# Designing a minibinder for a cyclodeaminase/cyclohydrolase family protein

The target, a Micrococcales protein of this family, or possibly one domain of it: MKNSEKVSARRSTIDEWTQALAESSGSPGGGAASGVMLAIANCLTSMVASNTQAEGDLERECVELRQRAGAGRETALRLAD

The starting binder, 89 residues long: MSEFEEDEEEYREEAIEALRQGEEQIRTLRKIKKNFSEHGDPSDPSARRLLRLLRIAIRTLKRAMKAFKAFYGAEDIDFDFEEEEEEED

Co-folded model of the target and the binder:
């Protein structure tokens, strides 16, 4: 929609942001891309935690894992911006 | 003097924290993978799907952290995911 505005990993659509990356001469660049990659990796970790049925100590670890992955995703996206 | 130097130090600290969080994630993901590899039913489609997701998650996280470390200036810090040259199982 507004291509004259700077894209944001947190607010732009995937379509807009990846197009901006592909056309980029500096921003978003490789650092931002690596941050988005890390955010996606944290999403996958969260999916594992949410889809793991476990009891006892492993269940507690899965709860912590999901929480940490959520925080990691947010940090990675903030750093990408 | 450059104000971006103060911003870069703050970014570096946050990047190190994100990488430390990733290390913890890899350790836990490996525990989950070991548990389901030893105790899961290999003929169960749900168990197979979870193991595939685990392999993708670990691999993606290690690759993303490696790239992230290089771009955010944390090359001088050793992380466990790099020392465990675990081959794909």
């Amino acid at each position: 929609m507004k291509n004259s505005e700077k894209v944001s990993a947190r607010r732009s659509t995937i379509d807009e942001w990846t197009q901006a990356l592909a056309e980029s001469s500096g921003s978003p660049g490789g650092g931002a891309a690596s941050g988005v990659m890390l955010a996606i990796a944290n999403c996958l970790t969260s999916m594992v935690a949410s889809n793991t049925q476990a009891e006892g100590d492993l269940e507690r670890e899965c709860v912590e894992l999901r929480q940490r992955a959520g925080a990691g995703r947010e940090t990675a996206l903030r750093l990408a911006d | 003097m450059s104000e971006f130097e103060e911003d870069e130090e703050e970014y570096r600290e946050e990047a190190i924290e994100a990488l430390r969080q990733g290390e913890e994630q890899i350790r836990t993901l490996r525990k989950i993978k070991k548990n389901f590899s030893e105790h899961g039913d290999p003929s169960d489609p749900s168990a197979r799907r979870l193991l595939r997701l685990l392999r993708i998650a670990i691999r993606t996280l290690k690759r993303a952290m490696k790239a992230f470390k290089a771009f955010y200036g944390a090359e001088d810090i050793d992380f466990d995911f790099e020392e465990e040259e675990e081959e794909e199982d």

The site is mostly helical, running from target Gly30 and Gly31 past Leu38, Leu44 and Val48 to Thr52, with Leu65, Arg68, Arg78 and Leu79 alongside. The binder covers it with two helices and a loop residue at position 72.

All structures and binding effects here are computed predictions, not experimental findings. Each variant is built on the current lead, initially the starting binder, and compared with it. Residues are the binder's unless identified as the target's.

## 1. Is Glu14Ile + Tyr72Phe predicted to weaken binding?

Yes, it is, and the starting binder remains the current lead. In the first helix, Ile14 still touches target Leu79 but cannot keep glutamate's salt bridge to target Arg78. Phe72 rests against target Gly31 and Leu79, without tyrosine's hydrogen bonds to their backbone. Either polar loss could contribute.

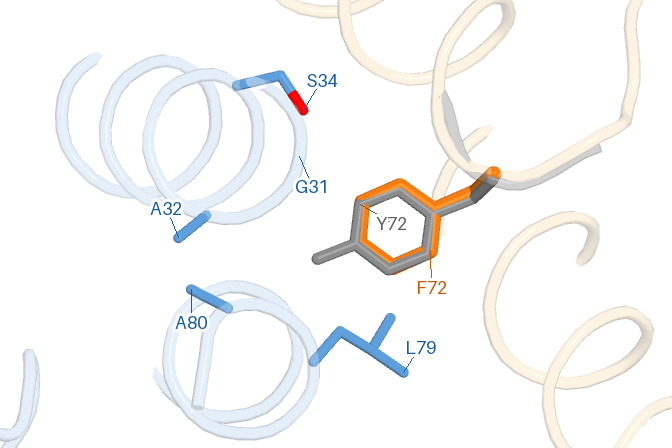
Tyr72Phe near target Gly31 and Leu79, with the old side chain gray, the new one orange and target residues blue. Throughout, dashed lines are the polar contacts of just the one model drawn; the text counts only contacts that most of the models share.

## 2. Is predicted binding better after Ala57Leu + Ala67Pro, or not?

Not. It's far worse, and both mutations are dropped. In the second helix, Leu57 reaches beyond target Leu44 to Thr45 and Val48, while Pro67 presses on target Ser34. However, Tyr11, Leu29 and Leu53 lose packing. The bulkier leucine may prop the surfaces apart, or proline may distort the helix.

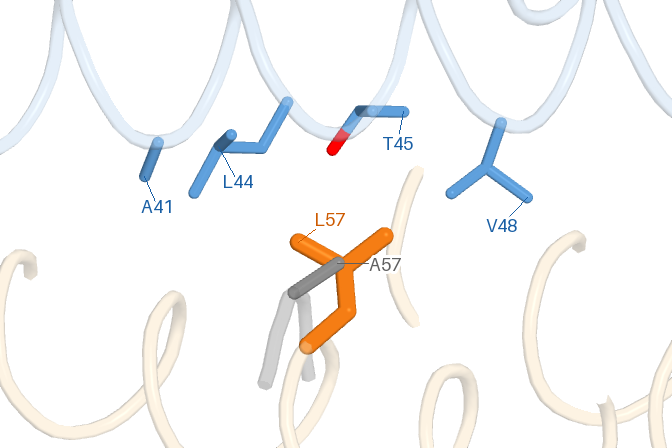
Ala57Leu beside target Leu44, Thr45 and Val48.

## 3. Does Leu54Thr + Phe68Ile + Phe71Asp render the binder less effective in the model?

No; it is about equally effective, so the current lead stays. Thr54 still meets target Val48. Ile68 keeps target Ser34 but gives up Gly35, Leu38 and Leu79. Asp71 leaves target Gly30, stays on Gly31 and hydrogen-bonds to Ser34. The large rings in the second helix appear replaceable.

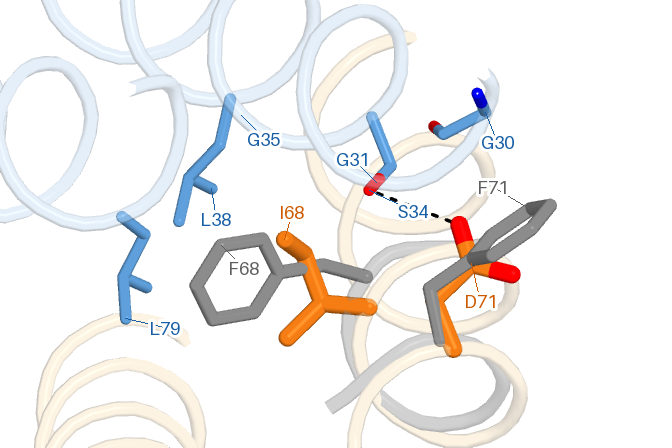
Phe68Ile + Phe71Asp near target Gly30, Gly31, Ser34 and Leu38.

## 4. Does Phe71Asn + Tyr72His weaken predicted binding?

No, it strengthens it, and this variant becomes the current lead. Asn71 covers target Gly30 and Gly31 as phenylalanine did. His72 touches only target Gly31, losing tyrosine's hydrogen bonds, while Ala67 gains target Met37. Glycines leave backbone exposed, which may suit a small polar neighbor, but neither mutation is tested alone.

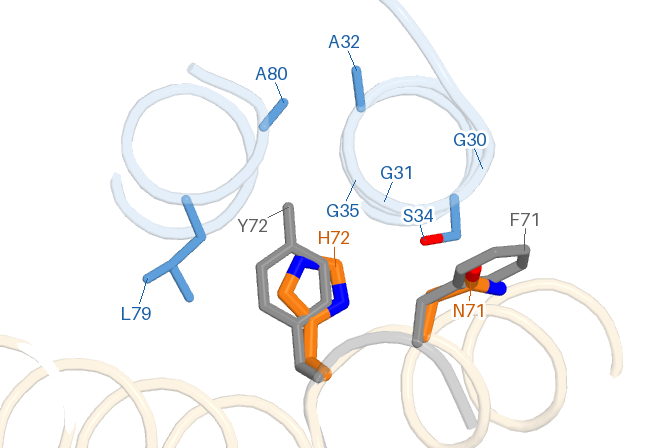
Phe71Asn + Tyr72His near target Gly30, Gly31 and Leu79.

## 5. Is binding expected to be better after Tyr11Lys + Phe68Val + His72Phe, or not?

Better, yes, and all three mutations join the current lead. Lys11 still lies against target Leu79, but trades tyrosine's hydrogen bond to that residue's backbone for bonds to the backbone of target Arg78 and Asp81. Val68 keeps target Ser34 and Leu38, releasing Gly35 and Leu79, while Phe72 adds target Leu79 to its Gly31 contact.

Elsewhere, Ala15 gains target Leu79, Ala67 gains target Ser34, and Glu24 pairs with target Arg68. Lysine's flexible reach and the redistributed bulk may improve the fit, though the credit cannot be divided.

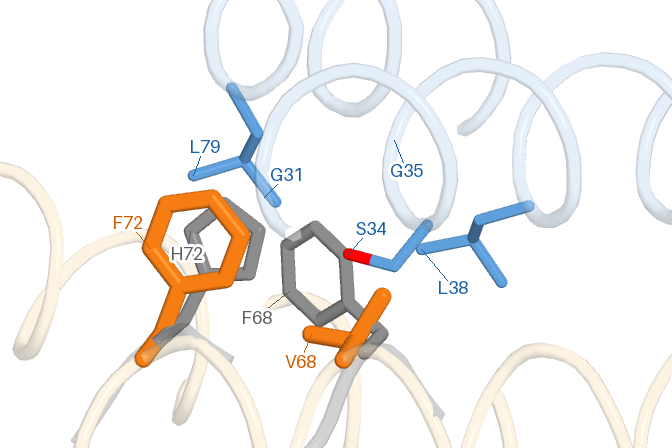
Phe68Val + His72Phe near target Gly31, Ser34, Leu38 and Leu79.

## 6. Does Arg27Lys + Thr60Ala make the modelled binder less effective?

No; it does about as well, and the current lead is kept. Neither side chain at 27 holds a lasting target contact. Ala60 retains target Ala41 but no longer reaches Leu44. Glu24's salt bridge and Gln25's hydrogen bond to target Thr45 also go, suggesting that neither is essential.

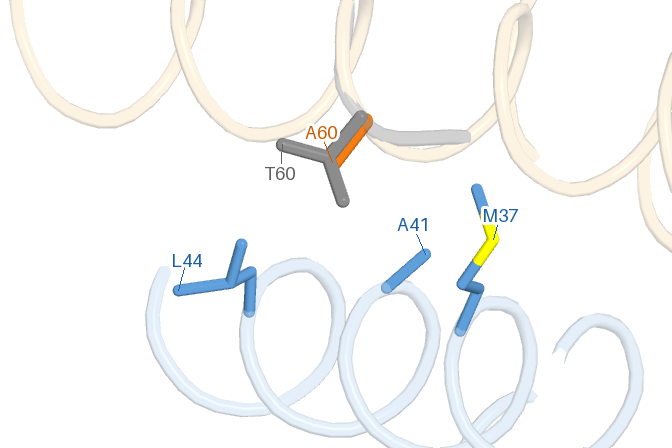
Thr60Ala beside target Ala41 and Leu44.

## 7. Is Ala18Gln + Phe36Leu + Leu53Phe expected to weaken binding?

No, binding looks unaffected, and nothing is carried forward. The longer Gln18 reaches target Thr75, but Leu36 loses target Thr52. Phe53 merely grazes target Val48, where leucine sat against both Met47 and Val48. Ile32 picks up target Val48 and Thr52, perhaps compensating.

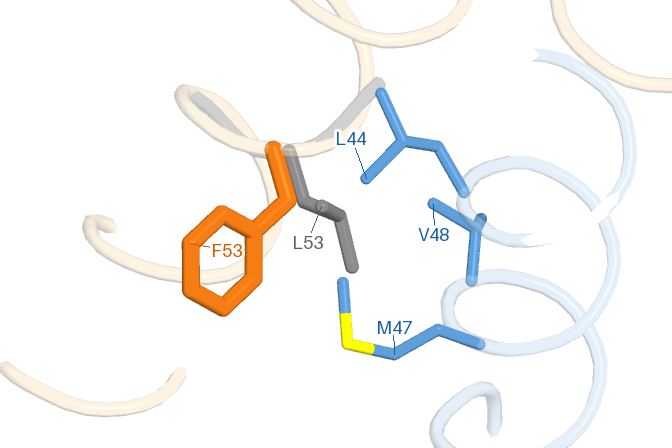
Leu53Phe near target Met47 and Val48.

## 8. Is computed binding better after Gln25Asp + Arg55Lys, or not?

Not better; essentially unchanged, so the current lead stands. In the first helix, Asp25 gives up glutamine's hydrogen bonds to target Asn42 and Thr45, keeps Leu65 and forms a salt bridge with target Arg68. One polar partnership seems to replace another. Position 55 makes no persistent contact either way.

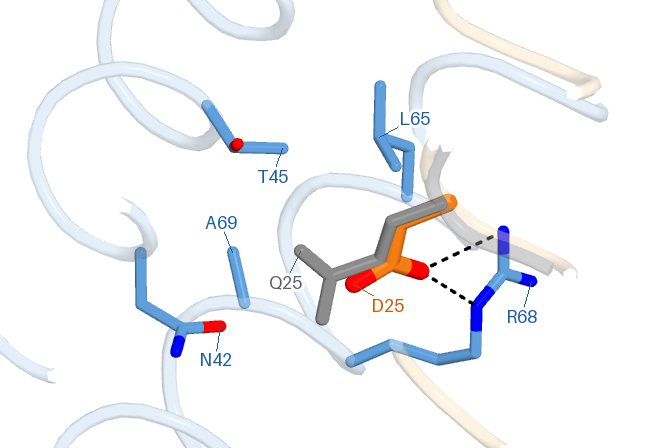
Gln25Asp among target Asn42, Thr45, Leu65 and Arg68.

## 9. Does Glu24Gly + Arg55Lys + Leu61Tyr render the binder less effective, as predicted?

No; it is about equally effective and is set aside. Gly24 cannot pair with target Arg68, and Lys55 stays off the interface. Tyr61 extends from target Ala41 to Leu38 and Asn42, hydrogen-bonding to the latter, while Gln25 loses target Thr45. Gains and losses may cancel.

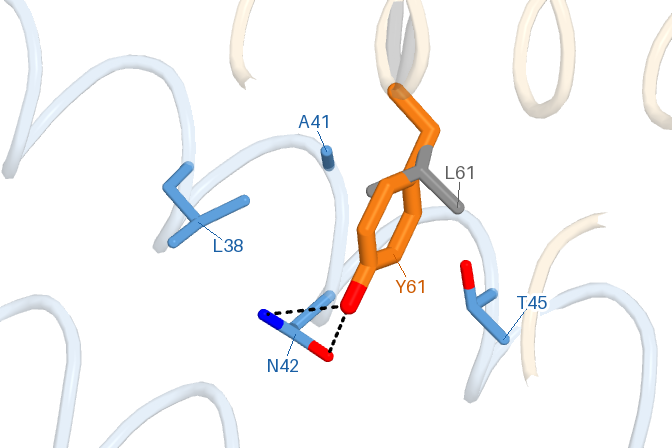
Leu61Tyr beside target Leu38, Ala41 and Asn42.

## 10. Does Glu14Arg + Leu61Tyr + Asn71Ser weaken modelled binding?

No, it looks much the same, and the current lead holds. Arg14 now shares the charge of target Arg78, so the salt bridge goes and it only brushes that residue and Leu79. Tyr61 again bonds to target Asn42 as Gln25 leaves target Thr45. Ser71 hydrogen-bonds to the backbone of target Gly30, whereas Asn71 in the current lead bonds to that of Gly31.

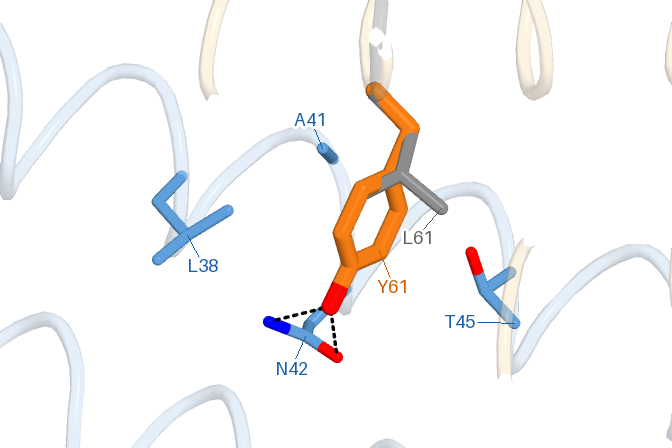
Leu61Tyr with target Leu38, Ala41, Asn42 and Thr45.

## 11. Is predicted binding better after Ile56Leu + Thr60Ala, or not?

Not better; about level, and neither mutation is kept. Leu56 settles against target Leu44, which isoleucine hardly reached, while Ala60 withdraws from it. The hydrophobic contact moves one turn along the second helix, apparently without net benefit.

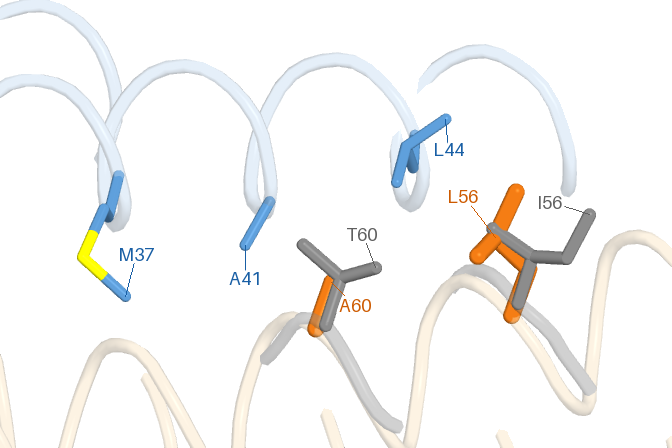
Ile56Leu + Thr60Ala near target Met37, Ala41 and Leu44.

## 12. Does Lys11Trp + Ile56Leu leave the binder less effective in the model?

Yes, less effective, so the current lead stays. Trp11 lies on target Arg78 and Leu79 but loses lysine's hydrogen bonds to the backbone of target Arg78 and Asp81. Leu56 meets target Leu44, as it did without evident harm in variant 11. That points to position 11, where a bulky ring seems a poor substitute for a flexible hydrogen-bond donor.

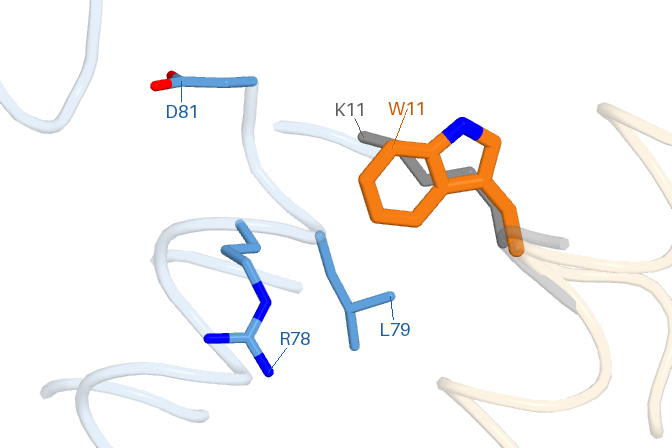
Lys11Trp beside target Arg78, Leu79 and Asp81.

## 13. Is Leu29Phe + Leu50Gln + Ala64Gly predicted to weaken binding?

Yes, it is, and the variant is discarded. Phe29 keeps leucine's partners, target Thr45 and Val48, but Phe36 and Leu54 nearby lose their packing. Gln50 loosens from target Asn51, and Gly64, lacking alanine's methyl group, scarcely meets target Met37 and Leu38. Crowding at 29, lost packing or glycine's destabilizing effect on helices could each contribute.

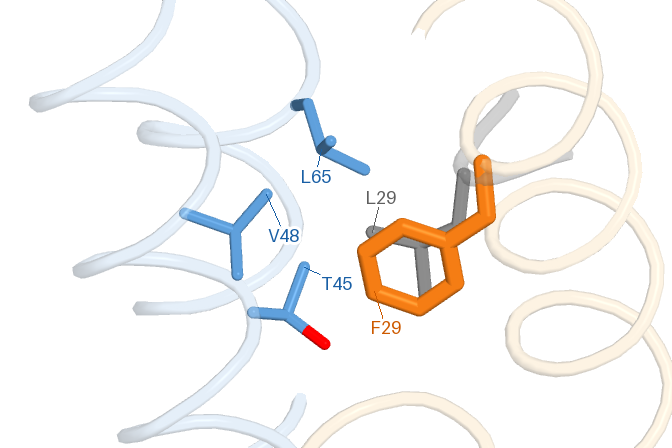
Leu29Phe beside target Thr45, Val48 and Leu65.

## 14. Is binding expected to be better after Gln21Met + Leu61Gln, or not?

Not better; about the same, leaving the current lead in place. Met21 skims target Arg68, as glutamine did, along with target Ala71 and Gly72. Gln61 preserves leucine's contact with target Ala41, so position 61 does not seem to require a purely hydrophobic side chain.

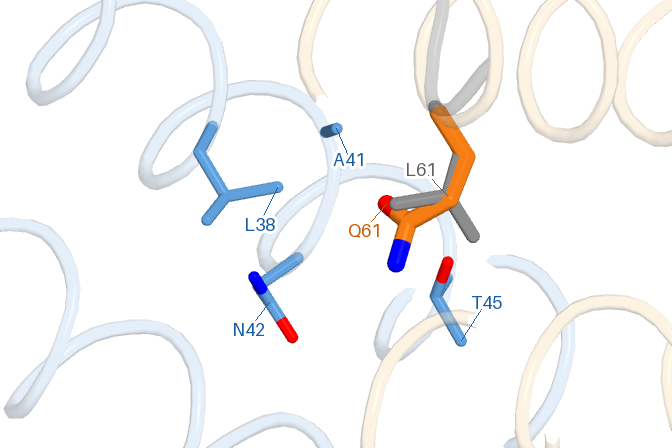
Leu61Gln near target Leu38, Ala41 and Asn42.

## 15. Does Gln21Met + Phe36His + Ala64Gln render the modelled binder less effective?

Yes, less effective, and it is not kept. Met21 now rests on target Ala71, Gly72 and Thr75, while His36 loses target Thr52. Gln64 still meets target Met37 and Leu38, but Ala67 loses target Ser34 and Met37, and Asn71 loses target Gly30. Met21 and the loss of Thr52 were each tolerated earlier, so glutamine lifting this end of the helix is a plausible cause.

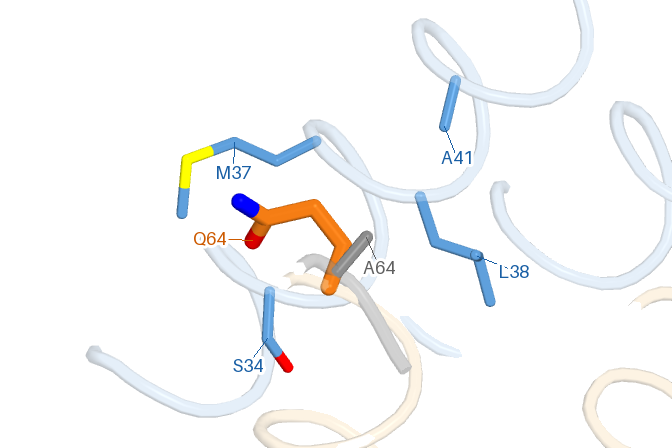
Ala64Gln beside target Ser34, Met37 and Leu38.

## 16. Does Glu14Ile + Gln25Asn weaken computed binding?

No, binding looks unaffected, and the current lead remains. Ile14 exchanges the salt bridge with target Arg78 for packing, keeping Leu79 but losing Thr75. Asn25 still hydrogen-bonds to target Asn42 and switches from Thr45 to Arg68, which also bonds to the binder's Thr28. Ile14 is tolerated here, so the lost bridge may not explain variant 1 by itself.

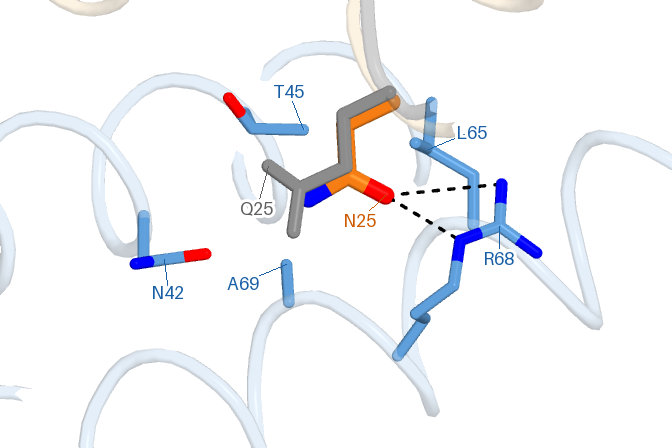
Gln25Asn among target Asn42, Thr45, Leu65 and Arg68.

## 17. Is modelled binding better after Ala15Thr + Phe36Met + Ala57Pro, or not?

Not. It's much worse, and the mutations are dropped. Thr15 slips from target Leu79 and Met36 from target Thr52. Pro57 adds target Thr45 and Val48 to alanine's Leu44 contact, while Leu29 loses target Val48 and Leu53 loses target Met47 and Val48. This echoes variant 2: both enlarge position 57 and put proline in the second helix, so crowding and distortion remain inseparable.

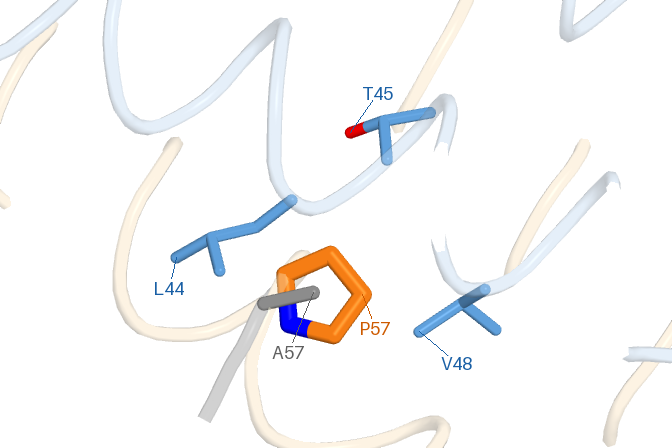
Ala57Pro beside target Leu44, Thr45 and Val48.

## 18. Does Lys11Met + Glu14Asp + Leu29Asp make the binder less effective in the prediction?

Yes, far less effective, so the current lead stands. Met11 keeps target Leu79 but cannot make lysine's hydrogen bonds. Asp14 retains the bridge to target Arg78 without glutamate's packing. Asp29 hydrogen-bonds to target Thr45 instead of nestling against it and Val48. Placing a charge on this hydrophobic patch is probably costly, and the loss at 11 may add to it.

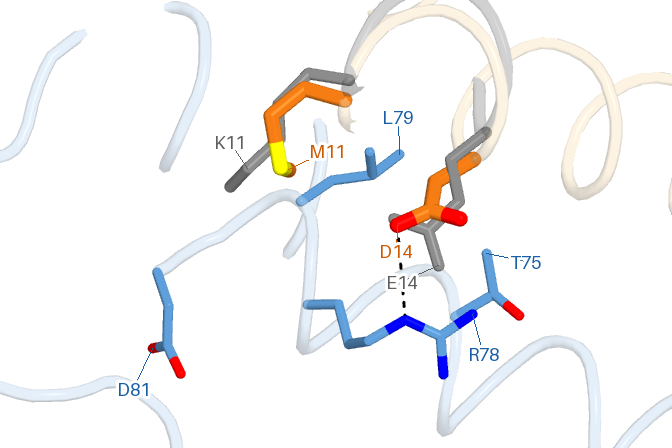
Lys11Met + Glu14Asp near target Thr75, Arg78, Leu79 and Asp81.

## 19. Is Ile56Met + Val68Ile expected to weaken binding?

No, binding looks unaffected, and neither mutation is adopted. Met56 closes on target Leu44, and Ile68 meets target Ser34 and Leu38 just as valine does. Ile32 gains target Val48 and Thr52 as Phe36 lets go of the latter. These modest hydrophobic swaps appear interchangeable.

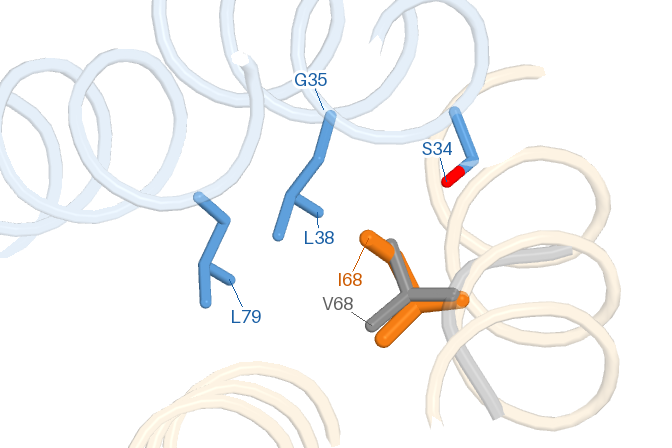
Val68Ile beside target Ser34 and Leu38.

## What the target wants from a binder

The best design overall is variant 5, which differs from the start by Tyr11Lys + Phe68Val + Phe71Asn + Tyr72Phe. It is predicted to bind better than the starting binder, with a confidently modelled interface.

Its sequence: MSEFEEDEEEKREEAIEALRQGEEQIRTLRKIKKNFSEHGDPSDPSARRLLRLLRIAIRTLKRAMKAVKANFGAEDIDFDFEEEEEEED

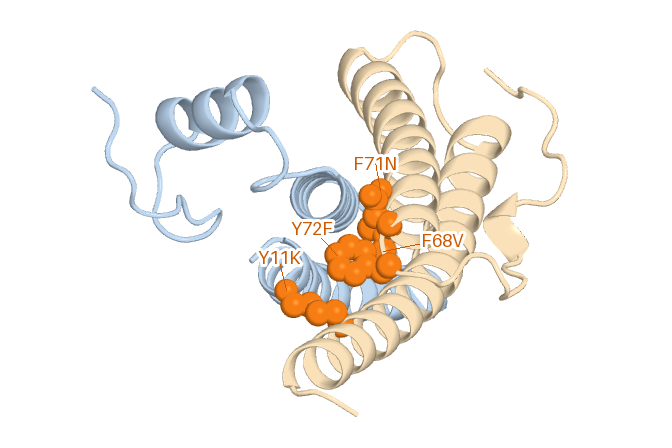
The final complex, with the target pale blue, the binder pale orange and side chains that differ from the start as orange spheres.

Because mutations came in groups, preferences at single positions are inferences. In the center, the predictions favor leucine at 29 against target Thr45 and Val48, supported by Leu53 and Leu54. They also favor alanine at 57, facing target Leu44, and at 64, facing target Met37 and Leu38. Every variant changing 29, 57 or 64 fares worse.

At the end near target Gly31 and Leu79, the predictions favor lysine at 11 for hydrogen bonds to the target backbone, valine or isoleucine at 68, and a small polar residue such as asparagine at 71, alongside phenylalanine at 72. Glu14, Glu24 and Gln25 supply polar contacts but can be replaced in some combinations. Positions 56, 60 and 61 are also accommodating.

The predictions argue against proline in the second helix, extra bulk at 57 or 64, glycine at 64, a charge or ring at 29, and a hydrophobic replacement for Lys11. New contacts appear to be worth little when they displace the packing around them.